Scientist: Let's start with the target, a phage-barnase-EndoU-colicin E5/D-RelE-like nuclease 3 domain-containing protein from bacteria. The binder is a 67-residue helical miniprotein. Here are the two chains.
Target sequence: MDKLILVACLPEHIAVFLGLETDRRVRIYRSKGLLAHLLKRKHFIAVKYFDFISDIIREPDYAGIGENEIELVKCYKDNIFLCIKFDISKRKYYISTIFDIKQSKIESYCKSGRLTKLTK
Starting binder: SEDREFLRENRDVIGEIVRNLSPRSRRELARVVERASSPLVRRYALRALRARTAEEAARIIDEGIAQ

A model of the two together, with the target as the first chain:
Amino acid sequence: MDKLILVACLPEHIAVFLGLETDRRVRIYRSKGLLAHLLKRKHFIAVKYFDFISDIIREPDYAGIGENEIELVKCYKDNIFLCIKFDISKRKYYISTIFDIKQSKIESYCKSGRLTKLTK
Amino acid sequence: SEDREFLRENRDVIGEIVRNLSPRSRRELARVVERASSPLVRRYALRALRARTAEEAARIIDEGIAQ
């Protein structure tokens, strides 16, 4: 993976909610190849929101912890699901993918406990 | 053709990308599109990404669809 680009810091209250370590700022990076990945995966709706990824990290509407990732959702006209993984070798969190998600899927994930609606 | 169909299917989202992306992000996207194998997609998608407005981008994509 090429050199990572800092995108934003995950807010402390969200990091605490997710059970992440709080003695360090949780910095979220991306690779230079993120746009190429989105095109390859045909996540074209997510490309519309590419300049908003820092805002999604700073002010998500939903958050959760999957088995291997942090999951954030921001609801615009489209609902945007942003996945963050940890790169063990670089010791950095990075955006692994972004895609749009239907409201019914968000609701299903909330029922299962995978996502939680955040109060702002 | 499949390339024309790609332009047709994605005409609206290409316009929205132009409307929402900063010039810096559009340049980054253009660099990815330059490596696309389809000459039709490269030519018309690159022109659309460089348009000043989403409406101009849509006209450019329509031109590509008509090829």
């Amino acid at each position: 993976m090429d050199k990572l680009i800092l995108v934003a810091c995950l807010p402390e209250h969200i990091a605490v909610f997710l059970g992440l370590e709080t003695d360090r700022r949780v910095r979220i990076y991306r690779s230079k190849g993120l746009l190429a990945h989105l095109l390859k995966r045909k996540h074209f709706i997510a490309v519309k929101y590419f300049d908003f990824i820092s805002d999604i990290i700073r002010e998500p509407d939903y958050a959760g912890i999957g088995e291997n990732e942090i999951e954030l959702v921001k609801c615009y006209k489209d609902n945007i699901f942003l996945c963050i993984k940890f790169d063990i070798s670089k010791r950095k969190y990075y955006i692994s993918t972004i895609f749009d998600i239907k409201q019914s899927k968000i609701e299903s994930y909330c029922k299962s406990g995978r996502l939680t609606k955040l109060t702002k | 053709s499949e390339d024309r169909e790609f332009l047709r299917e994605n005409r609206d989202v290409i316009g929205e990308i132009v409307r929402n992306l900063s010039p810096r992000s559009r340049r980054e996207l253009a660099r990815v599109v330059e490596r696309a194998s389809s000459p039709l997609v490269r030519r018309y998608a690159l022109r659309a990404l460089r348009a000043r407005t989403a409406e101009e981008a849509a006209r450019i994509i329509d031109e590509g669809i008509a090829q």
How does the starting design sit?

Colleague: Its first two helices and the loop between them lie against the target. On helix 1, binder residues Phe6, Asn10 and Val13 pack on the target's Phe44, while Val13, Glu16 and Ile17 reach the target's Lys48, and Ile17 also touches Val47. In the loop, Ser22 hydrogen-bonds to the target's Asp51 through both its backbone and its side chain. On helix 2, Ser25 bonds to Asp51 too, Glu28 forms a salt bridge with the target's Arg30 and packs on Leu35, Leu29 packs on Leu39, and Val32 packs on Ala36 and Leu39. None of this is measured: the structures and the binding outcomes are all computed, plausible guesses from a structure prediction model.

Scientist: Trial 1 pairs Asp3 to Pro, early in helix 1, with Arg59 to Ala in helix 4. Against the incumbent, which binds more strongly?

Colleague: The incumbent, by prediction. Neither position touches the target before or after. The one contact that disappears is Ile17 against the target's Lys48, which hardly accounts for the result. The starting design stays the incumbent.

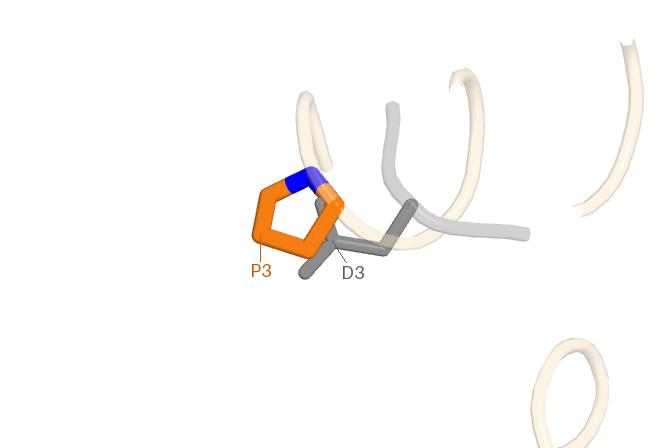
Close-up of Asp3 to Pro, with the old side chain in gray, the new one in orange and the target in blue, though no target residue is close enough to be drawn. These views use one predicted model apiece and draw its polar contacts as dashes; the text counts only contacts that most of the models share.

Scientist: Trial 2 has three mutations: Glu16 to Met in helix 1, and Leu29 to Phe and Val32 to Ile in helix 2. Does this variant bind less well than the incumbent?

Colleague: Yes, far less well in the prediction. Met16 still packs on the target's Lys48 and adds Phe44, and Phe29 keeps Leu39. But Ile32 holds only Ala36, having lost Leu39, while Asn10 lets go of Phe44 and Ile17 loses both Val47 and Lys48. Met16 also gives up a negative charge beside a lysine, which probably hurts, though the three mutations can't be separated. The incumbent is unchanged.

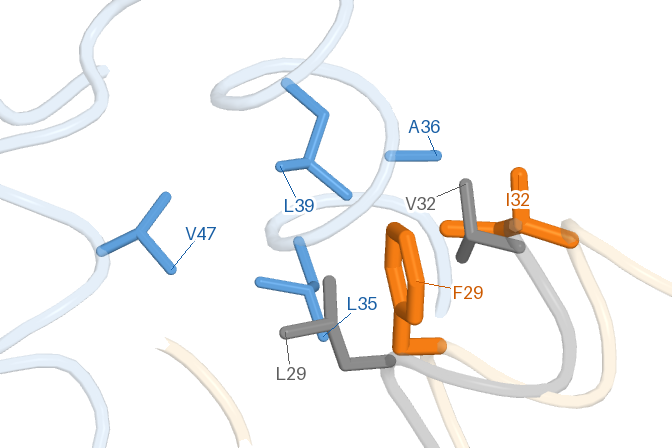
Close-up of Val32 to Ile and Leu29 to Phe, with the target's Leu35, Ala36, Leu39 and Val47.

Scientist: Trial 3 is a single mutation, Arg52 to Ala, in a loop away from the target. Does it make the binder bind better?

Colleague: No, predicted binding stays about the same. Arg52 has no steady contact with the target, and neither does Ala52, so there is little at the interface to change. The mutation isn't carried forward.

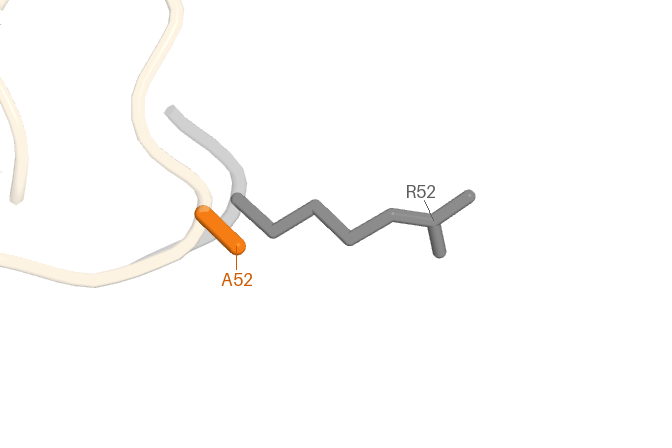
Close-up of Arg52 to Ala, with no target residue close enough to be drawn.

Scientist: Trial 4 combines Asn10 to Leu and Glu16 to Ser in helix 1 with Glu28 to Arg in helix 2. How does binding shift, if at all?

Colleague: It is predicted to shift sharply downward. The model finds no reliable placement for this variant, so its new contacts can't be read. What is at stake is clear: Asn10 on the target's Phe44, Glu16 on Lys48, and Glu28 paired with Arg30. Arg28 would put positive charge near a target arginine, a likely part of the trouble, but the trial doesn't isolate it. The incumbent holds.

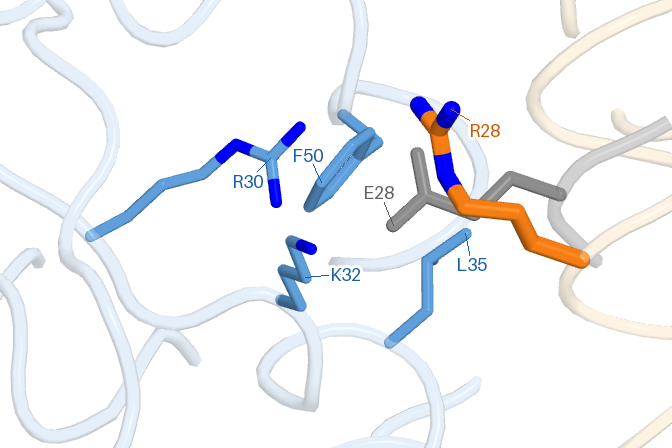
Close-up of Glu28 to Arg, with the target's Arg30, Lys32, Leu35 and Phe50.

Scientist: Trial 5 takes Arg19 to Gly, near the end of helix 1, and Val32 to Leu in helix 2. Which binds more strongly, this or the incumbent?

Colleague: The variant, according to the prediction, so both mutations are carried forward. Position 19 touches nothing on the target either way. Leu32 keeps Ala36 and Leu39 and adds Leu35, and Leu29 now reaches Leu35 as well. Asn20 gains a hydrogen bond to the backbone of the target's Lys48, while Glu28 loses its salt bridge with Arg30. The larger greasy side chain at 32 plausibly helps, but Gly19 may share the credit.

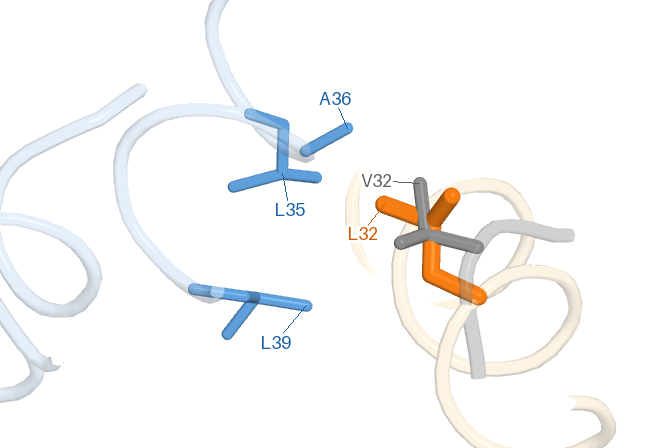
Close-up of Val32 to Leu, with the target's Leu35, Ala36 and Leu39.

Scientist: Trial 6 has Asn10 to Lys and Asn20 to Trp, both in helix 1. Does it bind less well than the new incumbent?

Colleague: Yes, much less well, as modelled. Lys10 still packs on the target's Phe44. Trp20 spreads over Lys48, Tyr49 and Phe52, but the hydrogen bond from Asn20 to the Lys48 backbone is gone. Glu16 even gains a salt bridge with the target's Lys77. More contact doesn't rescue the design; the lost hydrogen bond may matter, though Lys10 could be to blame too. The incumbent stays.

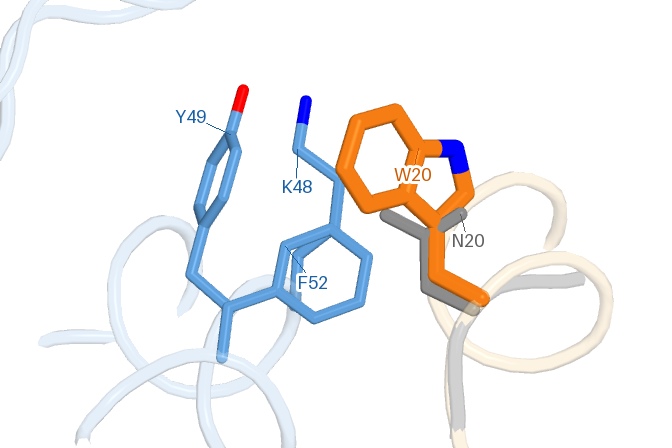
Close-up of Asn20 to Trp, with the target's Lys48, Tyr49 and Phe52.

Scientist: Trial 7 changes Val13 to Leu in helix 1, plus Arg43 to Glu and Arg50 to Glu in helix 3. Does that make the binder bind better?

Colleague: Yes, predicted binding goes up, and all three mutations join the incumbent. Val13 packs on the target's Phe44 and Ile45; Leu13 keeps both and adds Lys48. Glu16 gains a salt bridge with Lys77, while Asn10 loosens from Phe44. Positions 43 and 50 have no steady contact before or after. The longer leucine probably fills the site better, but the two charge reversals came with it, so its share is uncertain.

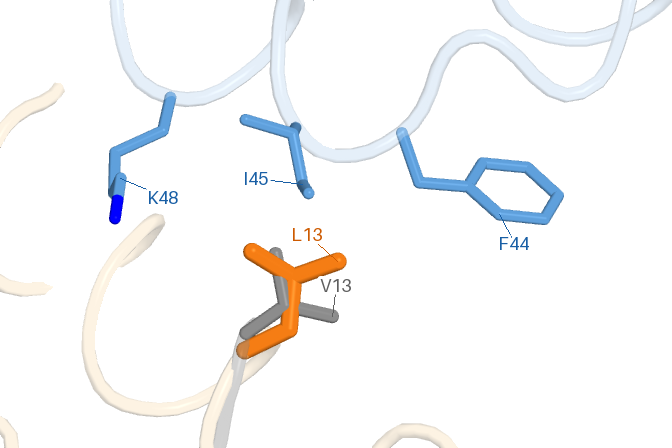
Close-up of Val13 to Leu, with the target's Phe44, Ile45 and Lys48.

Scientist: Trial 8 puts Val back at position 13 and adds Asn20 to Glu and Glu28 to Val. How does binding shift, if it does?

Colleague: Strongly downward, the model expects. The variant has no trustworthy pose, so only the incumbent's contacts can be discussed: Leu13 on the target's Phe44, Ile45 and Lys48, Asn20 on Lys48 with its backbone hydrogen bond, and Glu28 on Leu35. All three are disturbed at once, so no single one can be blamed. The incumbent remains.

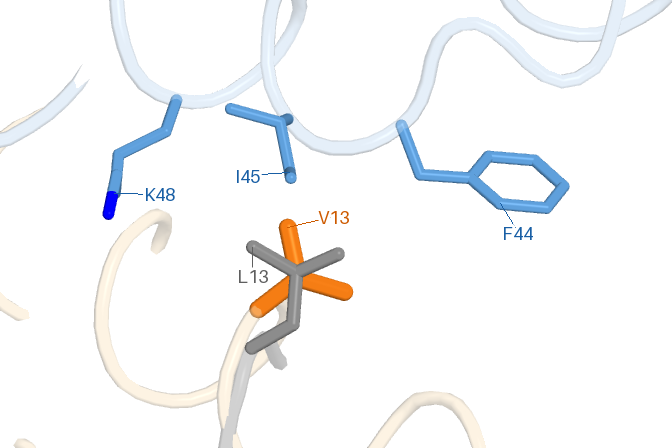
Close-up of Leu13 to Val, the variant laid onto the earlier design's pose, with the target's Phe44, Ile45 and Lys48.

Scientist: Trial 9 is Glu16 to Val in helix 1 and Ser22 to Met in the loop. Which binds more strongly?

Colleague: The incumbent, by a wide predicted margin. In it, Glu16 forms salt bridges with the target's Lys48 and Lys77, and Ser22 hydrogen-bonds to Asp51. Valine has no charge to offer the lysines, and methionine's side chain can't replace serine's hydroxyl. That fits the drop, but the variant's pose is too uncertain to show which loss counts more. Neither mutation is kept.

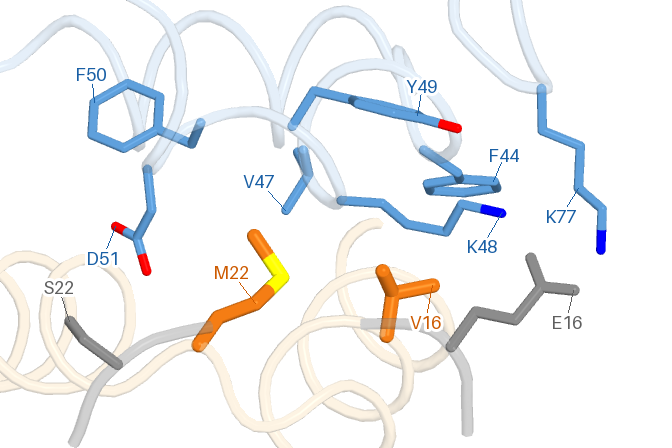
Close-up of Ser22 to Met and Glu16 to Val, with the target's Phe44, Val47, Lys48, Tyr49, Phe50, Asp51 and Lys77.

Scientist: Trial 10 has Leu13 to Ile, Glu16 to Arg, and Leu21 to Met in the loop. Does it bind less well than the incumbent?

Colleague: Yes, far less well, the prediction says. Leu21 makes only light contact with the target's Val47, Lys48, Phe50 and Asp51, whereas Leu13 and Glu16 are well engaged. Arg16 would set a positive charge beside Lys48 and Lys77, where repulsion is likely. Again the pose is unreliable and the mutations are tangled together. The incumbent stands.

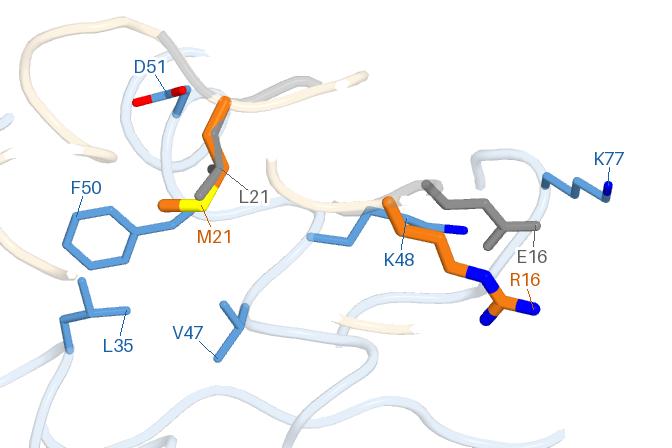
Close-up of Leu21 to Met and Glu16 to Arg, with the target's Leu35, Val47, Lys48, Phe50, Asp51 and Lys77.

Scientist: Trial 11 combines Asn10 to Arg, Leu13 to Tyr and Leu32 to Gln. Does it make the binder bind better?

Colleague: No, it is predicted to bind far worse. Arg10 does gain a hydrogen bond to the backbone of the target's Leu39 and packs on Phe44, and Glu9 pairs with Lys42. But Tyr13 keeps only Phe44, and Gln32 only Ala36. Asn20 also loses its bond to the Lys48 backbone, and Glu16 its bridge to Lys77. Polar glutamine is probably a poor match for the leucines around position 32, though it isn't tested alone here. The incumbent doesn't change.

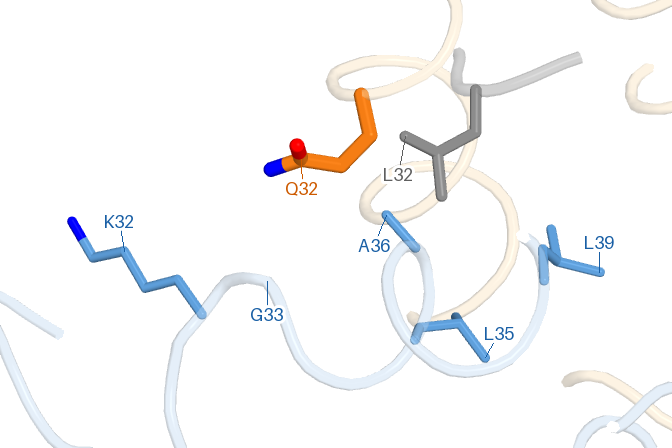
Close-up of Leu32 to Gln, with the target's Lys32, Gly33, Leu35, Ala36 and Leu39.

Scientist: Trial 12 is Phe6 to Trp, early in helix 1, and Leu21 to Ile in the loop. How does binding shift, if at all?

Colleague: Well downward, in the model's estimate. Phe6 packs on the target's Phe44, and Leu21 only grazes its surroundings. Tryptophan is also aromatic but bulkier, so it may not fit in phenylalanine's place. With no dependable pose and two mutations, that stays a guess. The incumbent is kept.

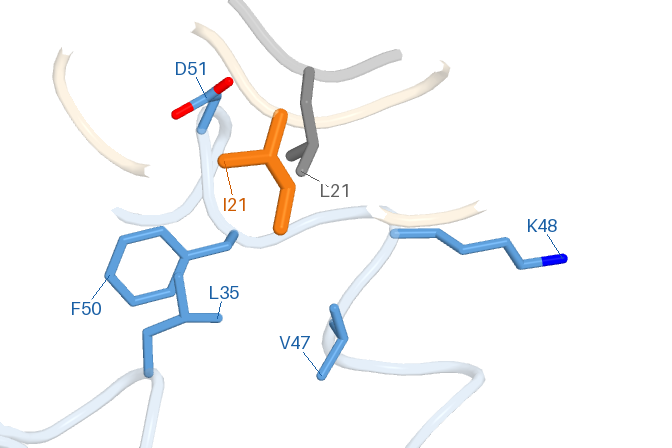
Close-up of Leu21 to Ile, with the target's Leu35, Val47, Lys48, Phe50 and Asp51.

Scientist: Trial 13 takes Asn20 to His in helix 1 and Ser25 to Asn in helix 2. Which binds more strongly?

Colleague: The incumbent is expected to. His20 packs on the target's Lys48 and Phe52 but loses the hydrogen bond to the Lys48 backbone. Asn25 keeps its hydrogen bond to Asp51 and adds packing on Phe50 and Asp51. The lost bond at position 20 is the likelier cause, though not a proven one. Both mutations are dropped.

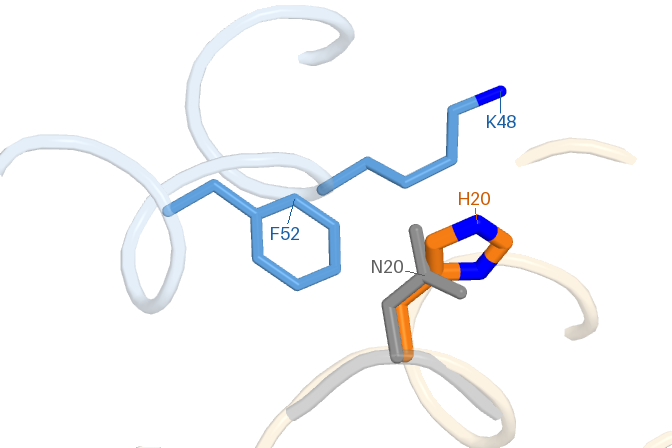
Close-up of Asn20 to His, with the target's Lys48 and Phe52.

Scientist: Trial 14 revisits the same two positions with Asn20 to Trp and Ser25 to His. Does it bind less well?

Colleague: Yes, less well, by prediction. Trp20 covers the target's Lys48, Tyr49 and Phe52, again without the backbone hydrogen bond. His25 keeps its bond to Asp51 and packs on Phe50. The binder's Arg24 also ends up near the target's Arg30, an unhelpful pairing of like charges. Any of these could contribute, and the incumbent carries on.

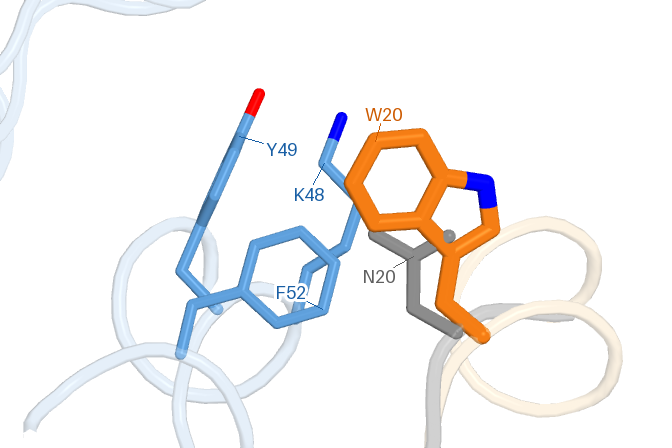
Close-up of Asn20 to Trp, with the target's Lys48, Tyr49 and Phe52.

Scientist: Trial 15 is Asn10 to Gln alone, in helix 1. Does it make the binder bind better?

Colleague: No, it is predicted to bind far worse. Asn10 only brushes the target's Phe44, and Gln10 has no steady contact at all. Losing so light a touch doesn't explain so large a drop. Asn10 stays in the incumbent.

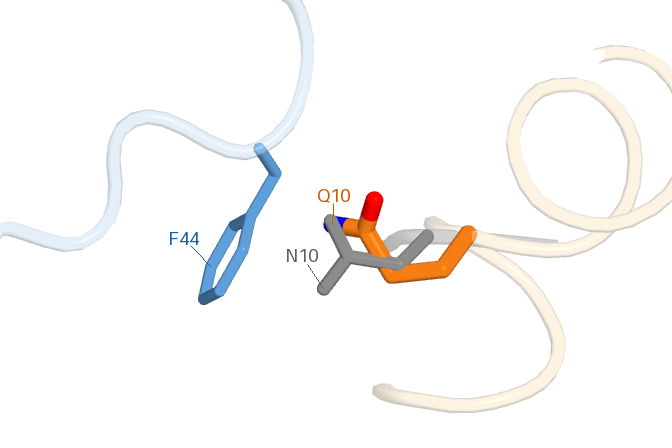
Close-up of Asn10 to Gln, with the target's Phe44.

Scientist: Trial 16 is also a lone mutation, Leu32 to Arg in helix 2. How does binding shift?

Colleague: Far downward, as computed. Leu32 packs on the target's Leu35, Ala36 and Leu39; Arg32 keeps Ala36 and Leu39 but loses Leu35. A charged side chain probably pays a price in such greasy surroundings, and here no other mutation shares the blame. The incumbent keeps Leu32.

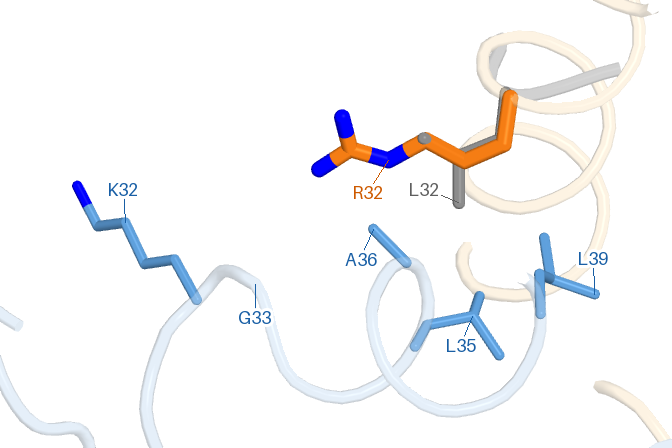
Close-up of Leu32 to Arg, with the target's Lys32, Gly33, Leu35, Ala36 and Leu39.

Scientist: Trial 17 joins Ile17 to Val in helix 1, Ser22 to Asn in the loop and Glu28 to Tyr in helix 2. Which binds more strongly?

Colleague: The incumbent, by a large predicted margin. There, Ile17 packs on the target's Val47 and Lys48, Ser22 bonds to Asp51, and Glu28 packs on Leu35. Tyr28 gives up a negative charge near Arg30, which may count against it. The variant's pose is too unsure to apportion the loss, and nothing is carried forward.

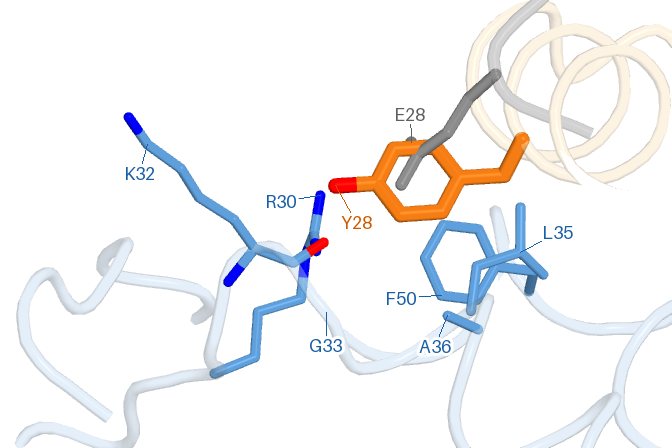
Close-up of Glu28 to Tyr, the variant laid onto the earlier design's pose, with the target's Arg30, Lys32, Gly33, Leu35, Ala36 and Phe50.

Scientist: Trial 18 is Ala45 to Gly, in helix 3 and away from the target. Does it bind less well than the incumbent?

Colleague: No, it is predicted to bind better, so Gly45 joins the incumbent. Neither residue touches the target, and the only listed change is a loss, Glu16's salt bridge with Lys77. The contacts don't explain the gain.

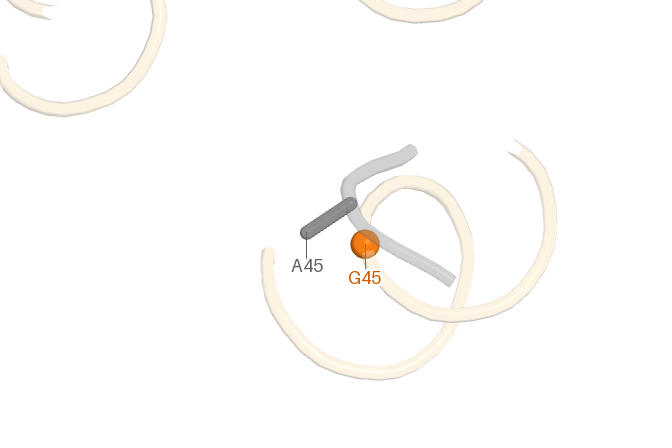
Close-up of Ala45 to Gly, with no target residue close enough to be drawn.

Scientist: Trial 19 is Glu16 to Asp, in helix 1. Does it make the binder bind better?

Colleague: No, the model has it binding worse. Asp16 still packs on the target's Lys48 and keeps the salt bridge, so the contacts look the same. Aspartate is shorter, and perhaps holds that position less well. The incumbent keeps Glu16.

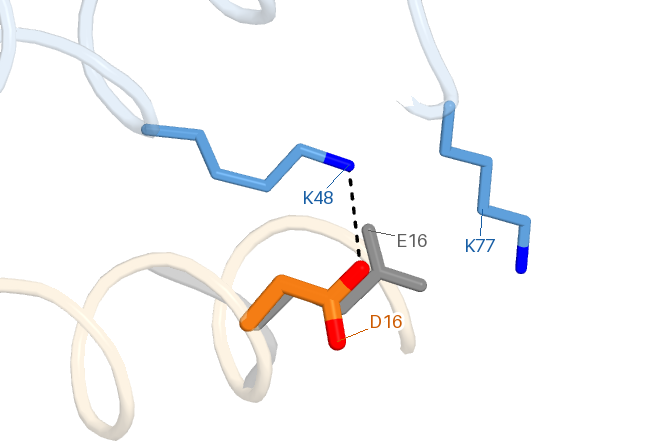
Close-up of Glu16 to Asp, with the target's Lys48 and Lys77.

Scientist: So which design finishes as the best?

Colleague: The one from trial 18, predicted to bind far better than the start. It carries Leu13, Gly19, Leu32, Glu43, Gly45 and Glu50, and in its final model Glu28 again pairs with the target's Arg30.
Final binder: SEDREFLRENRDLIGEIVGNLSPRSRRELARLVERASSPLVREYGLRALEARTAEEAARIIDEGIAQ

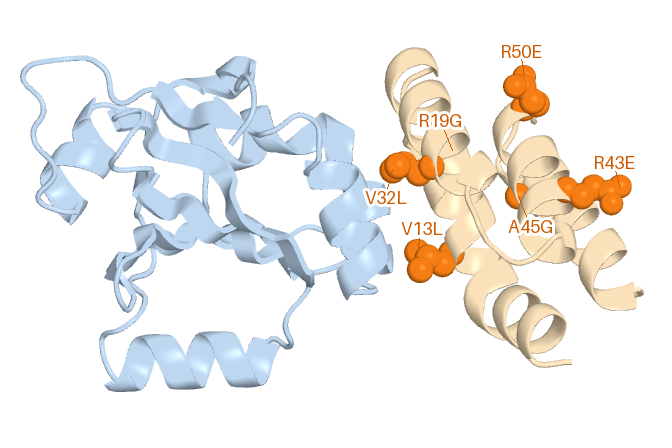
The whole final complex, with the target in pale blue, the binder in pale orange and the side chains that differ from the start as orange spheres.

Scientist: What does this target want from a binder?

Colleague: The predictions favor greasy side chains of the right size facing its greasy patches. Leucine at 32 suits Leu35, Ala36 and Leu39; arginine there fails on its own, and isoleucine and glutamine fail in company. Leucine at 13 looks best against Phe44, Ile45 and Lys48, though it was never tested alone. Phe6 and Ile17 are worth keeping, on thinner evidence.

Scientist: And the polar positions?

Colleague: They favor glutamate at 16, facing Lys48. Even aspartate does worse, and methionine, serine, valine and arginine all sit in losing combinations. Glutamate at 28 suits Arg30 and Leu35, and Ser22 suits Asp51, but their replacements were only tried alongside others. Asn20 can bond to the Lys48 backbone, and every variant that swaps it loses, even when a larger ring touches more of the target. Asn10 is best left alone, for reasons the contacts don't show.

Scientist: What should a designer avoid?

Colleague: Positive charge facing Arg30, Lys48 or Lys77, polar or charged groups among the leucines, and trading a hydrogen bond for sheer bulk. Residues off the interface deserve trials too: Ala45 to Gly is predicted to help without touching the target, while Arg52 to Ala changes little.